Designing a minibinder against a Flammeovirga tetratricopeptide repeat protein

Target sequence: MKTRFIKYLCVLFIPLLFSFTSQDDTLHLHSDDKKLFYYHSEWYSCAKTGRDLLKNKKQLLHAIEWIDHSLDLDINTLNLEIKGDYYLKVGDLLSAIEQYKKALKVNSTQYCLEEDFKRIEKKLAKLNRKKE

Starting binder sequence: GIEVVEEYEEEDVLVALVRVRKDGKEAEVLFLGLEEDGKLRLPPIMYFSKNDIERMKEVAEKYEKRAKKIKYPRIKKAYRLAVKLLREVIKELQ

The predicted pose of the binder on its target:
């Protein structure tokens, strides 16, 4: 058995494994299935990995790799927001504002949650006050 | 239950297919891992039904094409290892 680290990670995902559809098959999705598909999508796993890496300033170069890869897979509200968060971490306020605006305008109905819009609007409003 | 079906590692990149069983159901999960600052991050990137050879062939072709376009060397290597892993598993199942 060639296992080093994987066994402990899989326990956390067991309940979710049996409620999802394939990442490449969205034909039968409705609102509840959209949330399950959203959390099990390849782009989401990459975006979340990048977001977690943003917590450590020494790992920002690795964070952007995961974030950009997620965007190459699918451009949507959440991973555009995470790229905005990256720009904040590196001190580029104008680029952060640009990404948040893009996140609010992207037409990605399959991967867009109402709570994501509200969160991003709050971040954008805060940054616009700082820019004054 | 959890069983590692196959695992490949090159330097700071790890790719693994893991069989997970619960409540009489079974799935295989492909993880794509990169080591960052001594810590391994293993996001799940694809899910398969048990022994789904046709789906594995489709994903291997898709990932092979994707790897050619990826500009980040570690992520590119991870996708190449994923293709190698899937093709070996397919060969073992046939």
């Amino acid at each position: 058995m060639k296992t080093r680290f994987i066994k402990y990670l899989c326990v956390l995902f067991i309940p979710l494994l049996f409620s999802f559809t394939s990442q490449d098959d969205t034909l039968h999705l409705h609102s509840d299935d959209k949330k399950l598909f959203y959390y099990h999508s390849e782009w989401y796993s990459c975006a979340k990995t990048g977001r977690d890496l943003l917590k450590n300033k020494k790992q920002l170069l690795h964070a952007i790799e995961w974030i950009d890869h997620s965007l190459d897979l699918d451009i949507n509200t959440l991973n555009l927001e995470i790229k905005g968060d990256y720009y904040l971490k590196v001190g580029d306020l104008l680029s952060a504002i640009e990404q948040y605006k893009k996140a609010l305008k992207v037409n990605s109905t399959q991967y867009c949650l109402e709570e994501d819009f509200k969160r991003i609007e709050k971040k954008l409003a805060k940054l616009n006050r700082k820019k004054e | 239950g959890i069983e590692v079906v196959e695992e490949y590692e090159e330097e700071d990149v790890l790719v693994a297919l893991v069989r997970v069983r619960k409540d009489g159901k079974e799935a295989e999960v492909l993880f794509l891992g990169l080591e960052e600052d001594g810590k391994l991050r293993l996001p799940p990137i694809m899910y398969f039904s048990k022994n789904d050879i046709e789906r594995m062939k489709e994903v291997a072709e898709k990932y092979e094409k994707r790897a050619k376009k990826i500009k980040y060397p570690r992520i590119k290597k991870a996708y190449r290892l994923a293709v190698k892993l899937l093709r070996e598993v397919i060969k073992e199942l046939q």

The site on this tetratricopeptide repeat protein was mostly helical. It included a largely hydrophobic stretch near the target's N-terminus, from R4 to F20, and a more polar surface from H40 to L73, with K58 and Q59 in a loop. The 94-residue binder met it with five strands, two helices and connecting loops. All structures and binding outcomes here came from computation, not measurement. Each mutant was made from the best design so far and compared with it.

1. Y47K was predicted to weaken binding, and the starting design was kept. In the binder's fifth strand, Y47 had rested against target F20 and H40. With lysine there, the model could not place the binder reliably, so no new contacts could be read. Losing the ring's contact with these aromatic neighbors may have contributed.

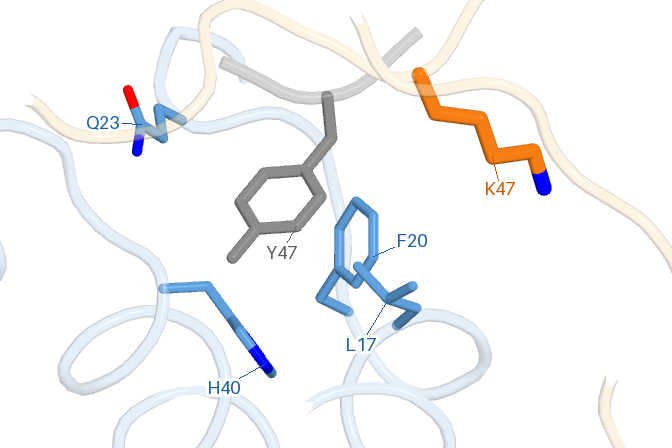
Y47K overlaid on the earlier design's pose near target L17, F20, Q23 and H40, with the old side chain gray, the new one orange and target residues blue. Throughout, dashed lines are the polar contacts of just the one model drawn; the text counts only contacts that most of the models share.

2. K39I scored above the starting design and became the best design so far. The lysine, in the fourth strand, had made no consistent contact with the target. Isoleucine just grazed target Q59, and binder F31 picked up target L12. A β-branched residue may have suited the strand better, since such light contact explained little by itself.

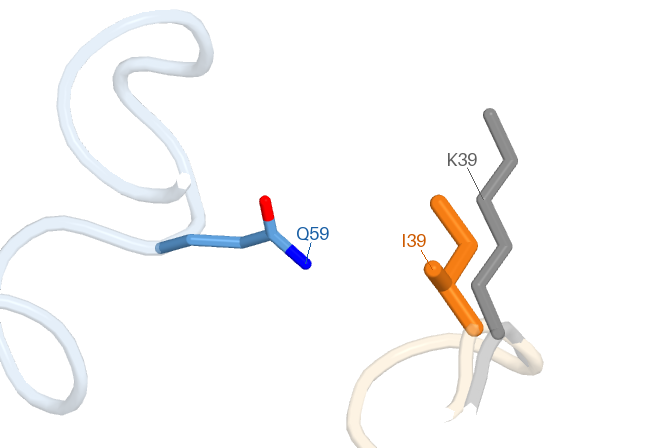
K39I beside target Q59.

3. K62S gave a predicted loss and was discarded. Neither lysine nor serine at this position in the binder's first helix held a steady contact with the target, although binder F31 lost target L12. The contacts offered no clear cause; serine's lower helix propensity was one possibility.

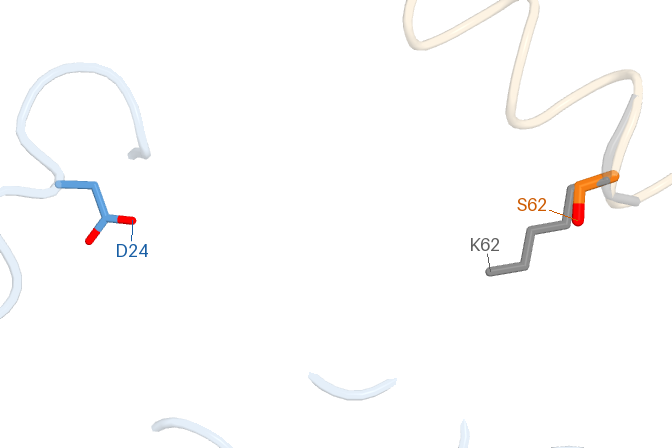
K62S with target D24.

4. R41M was predicted to bind far better and was carried forward. Arginine in the fourth strand had lain against target T49 and L53; methionine kept both and added H62. Binder E36 lost its hydrogen bond to target H62, formed a backbone hydrogen bond to Q59 and came close to the like-charged E65. Binder V4 gained target I6, while binder F31 and L42 lost target L12 and Y8, respectively. A long, charged side chain had probably been a poor fit for this partly nonpolar patch.

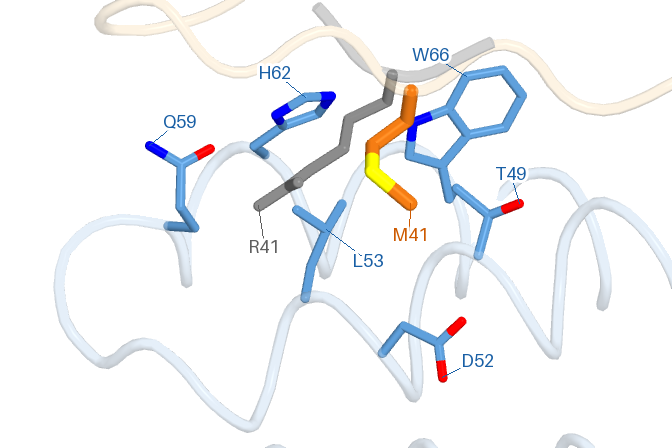
R41M among target T49, D52, L53, Q59, H62 and W66.

5. E36M was predicted to strengthen binding and joined K39I/R41M in the best design so far. Methionine, in the third strand, preserved the backbone hydrogen bond to target Q59 and the contact with H62, and also reached L61. Binder L34 now met target E65, while binder I70 left target H69. The substitution removed a negative charge from beside target E65, so relief of repulsion was a likely explanation.

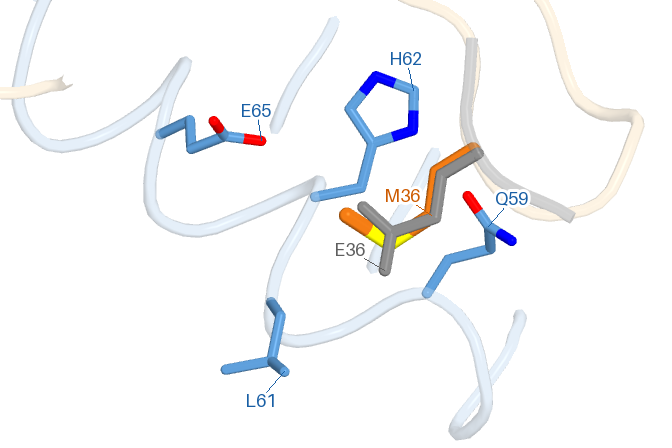
E36M with target Q59, L61, H62 and E65.

6. E35P scored far below the best design so far and was dropped. The glutamate had only brushed target H62, and proline made no lasting contact. The binder shifted: its L34 lost target H62 and E65, and its F31 lost target F13. New contacts, including a hydrogen bond from binder R74 to target H62, did not compensate. Proline lacks an amide hydrogen and restricts the backbone, so it probably distorted the third strand.

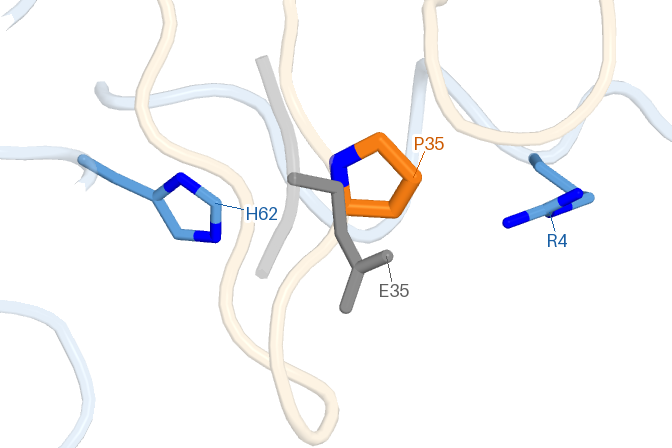
E35P with target R4 and H62.

7. Y47R left predicted binding about the same and was not adopted. Tyrosine had leaned on target F20, whereas arginine made only glancing contact with H40; binder F31 also lost target F13. The ring was therefore dispensable in this design. The predicted loss with Y47K might have reflected either lysine itself or the less favorable starting background.

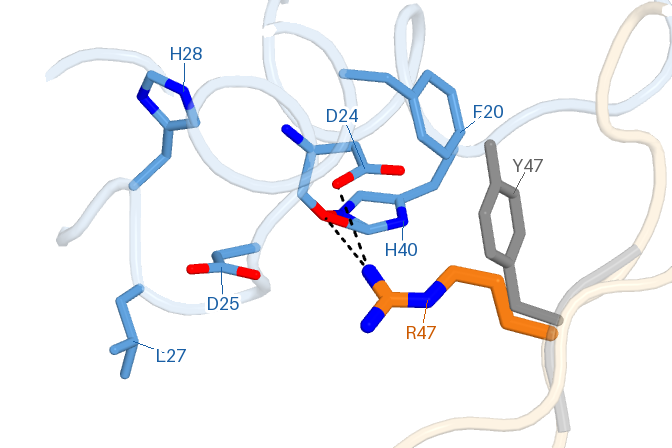
Y47R among target F20, D24, D25, L27, H28 and H40.

8. A82L scored about level with the best design so far, so alanine stayed. Neither residue engaged the target consistently from this position in the second helix. Elsewhere, binder L32 and M41 gained target W66 and binder I75 gained target E65, while contacts with target F13, L17 and H62 were lost. The extra bulk apparently rearranged packing without a net benefit.

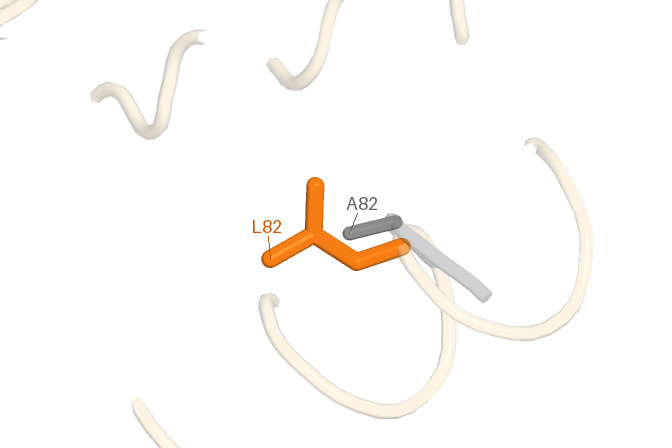
A82L, with no target residue close enough to be drawn.

9. K25T brought neither a predicted gain nor a loss and was set aside. Lysine in the third strand had no regular partner on the target, and threonine only skimmed F18. Binder Y47 added a contact with target Q23. Position 25 seemed too peripheral for this exchange to matter.

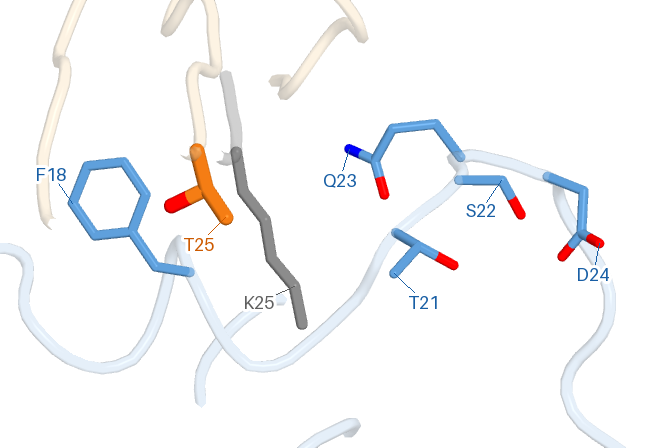
K25T near target F18, T21, S22, Q23 and D24.

10. M36Q was about as likely to bind, by the model, and methionine was retained. Glutamine kept the backbone hydrogen bond to target Q59 and the contact with H62, but traded packing against L61 for a hydrogen bond to the backbone of K58. A few contacts also changed along the target's N-terminal stretch. Since polar glutamine served as well as methionine, the predicted gain from E36M probably owed more to removing charge than to adding hydrophobicity.

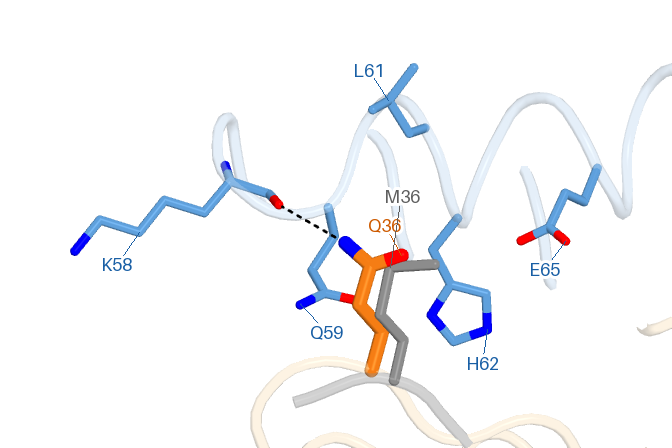
M36Q with target K58, Q59, L61, H62 and E65.

11. L14I made no appreciable difference to predicted binding and was not kept. Leucine in the second strand had touched target F5, but isoleucine, which branches closer to the backbone, did not hold that contact. Binder K22, F31 and Y47 also lost target F18, F13 and F20, respectively. These contacts with the target's phenylalanines appeared to count for little.

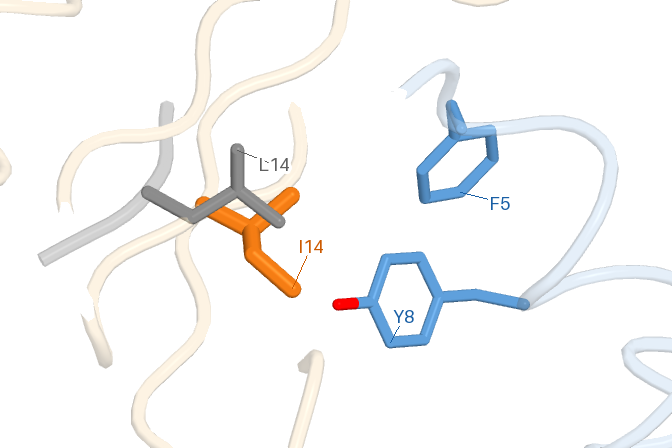
L14I near target F5 and Y8.

12. D37I was predicted to bind far worse and was rejected. The aspartate sat in a binder loop, in light contact with target K58 and Q59. Isoleucine had no steady partner, and the binder took a different pose altogether. Aspartate often stabilizes turns that β-branched residues fit poorly, so the loop's shape may have suffered. Attraction to target K58 could also have been lost.

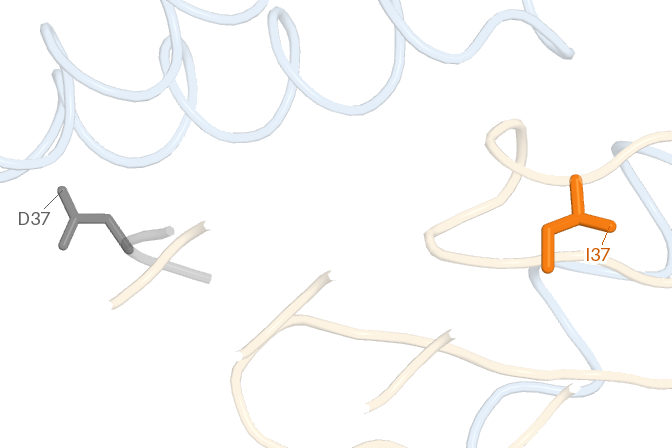
D37I, with the earlier binder overlaid on the mutant's pose and no target residue near enough to be drawn.

13. Y79F produced a large predicted loss, and tyrosine stayed. From the second helix, Y79 had hydrogen-bonded to target E42 and H69 while its ring lay against H69. With phenylalanine, the model found no dependable placement for the binder. The two residues differ only by a hydroxyl, which strongly suggested that those hydrogen bonds anchored the modelled complex.

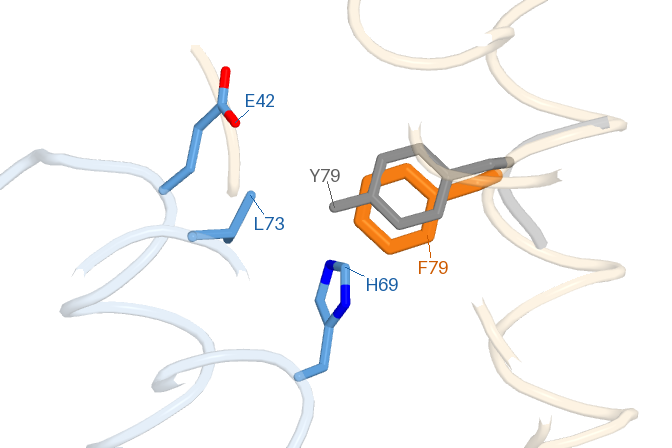
Y79F with target E42, H69 and L73.

14. P43Y was far less likely to bind, by the model, and was discarded. This loop proline had nestled against target S45, T49 and W66. Tyrosine kept T49 but otherwise reached toward K48 and hydrogen-bonded to D52. The pose moved: binder L34 lost target H62 and E65, and binder M36 lost its backbone hydrogen bond to target Q59, though some new packing formed. The spot probably needed proline's compactness or rigidity more than another hydrogen bond.

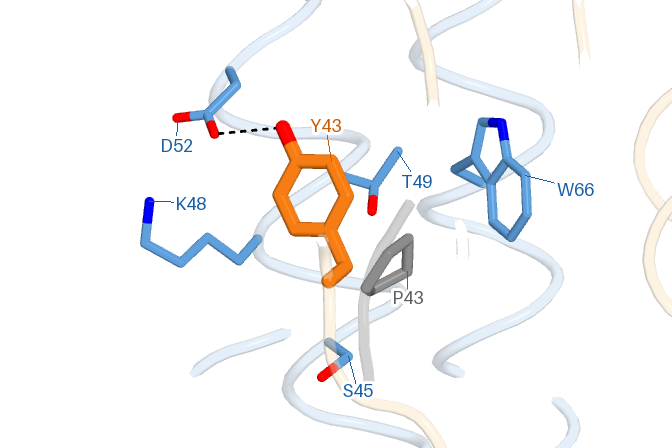
P43Y among target S45, K48, T49, D52 and W66.

15. M41S was predicted to bind about equally well, and the best design so far stood. Serine gave up methionine's contacts with target T49 and L53, but sat against H62 and W66 and hydrogen-bonded to both. Farther away, contacts with target F13, L17 and F20 disappeared. A small polar residue could thus replace a larger hydrophobic one, suggesting that removing arginine explained much of the predicted gain from R41M.

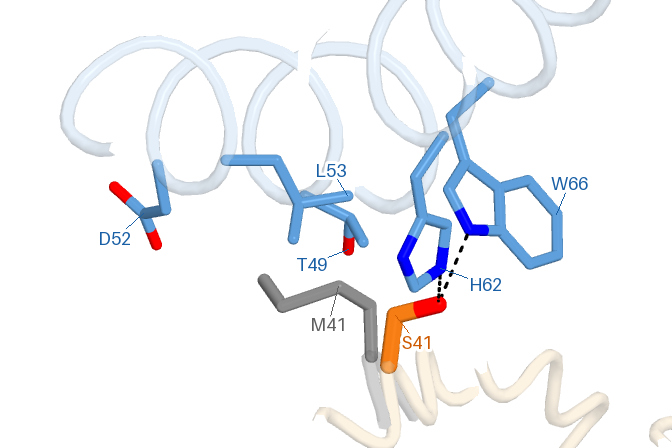
M41S with target T49, D52, L53, H62 and W66.

16. I2E had essentially no effect on predicted binding and was not carried forward. Isoleucine in the first strand had scarcely reached target I14, and glutamate made no sustained contact. Binder F31 lost target F13, as in several other neutral mutants. This edge of the interface apparently tolerated a charge.

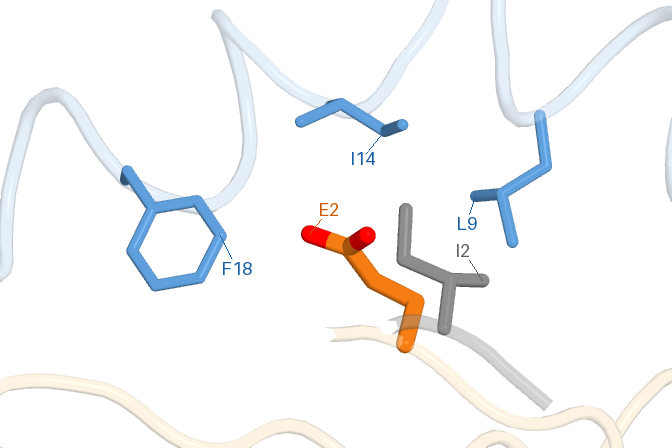
I2E near target L9, I14 and F18.

The best design overall was E36M/K39I/R41M. It scored far above the starting design, and its interface was predicted with confidence.

Final binder sequence: GIEVVEEYEEEDVLVALVRVRKDGKEAEVLFLGLEMDGILMLPPIMYFSKNDIERMKEVAEKYEKRAKKIKYPRIKKAYRLAVKLLREVIKELQ

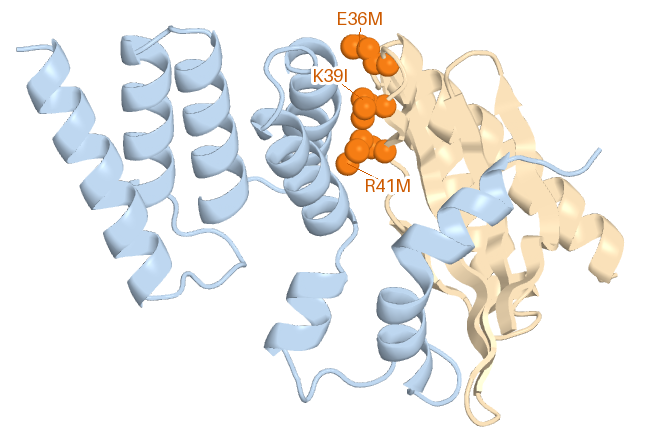
The whole final complex, with the target pale blue, the binder pale orange and the side chains that differ from the start as orange spheres.

The predictions favored a binder anchored on the polar helical surface of the target. Binder Y79 needed its hydroxyl for target E42 and H69, and compact P43 suited the spot beside target S45, T49 and W66. Binder Y63 and R66 also engaged target E42, binder Y72 hydrogen-bonded to target D68, and binder R74 formed a salt bridge with target E65, although none of these was tested by substitution.

Around target L53, Q59 and H62, the predictions favored uncharged binder side chains: methionine or glutamine at 36, isoleucine at 39, and methionine or serine at 41. Contacts with the target's N-terminal phenylalanines were more forgiving. The model argued against glutamate at binder position 36, arginine at 41, proline in the strand at 35, isoleucine in place of the loop's D37, a bulky ring at 43 and phenylalanine at 79. Less strongly, it disfavored serine at 62 and, in the starting design, lysine at 47.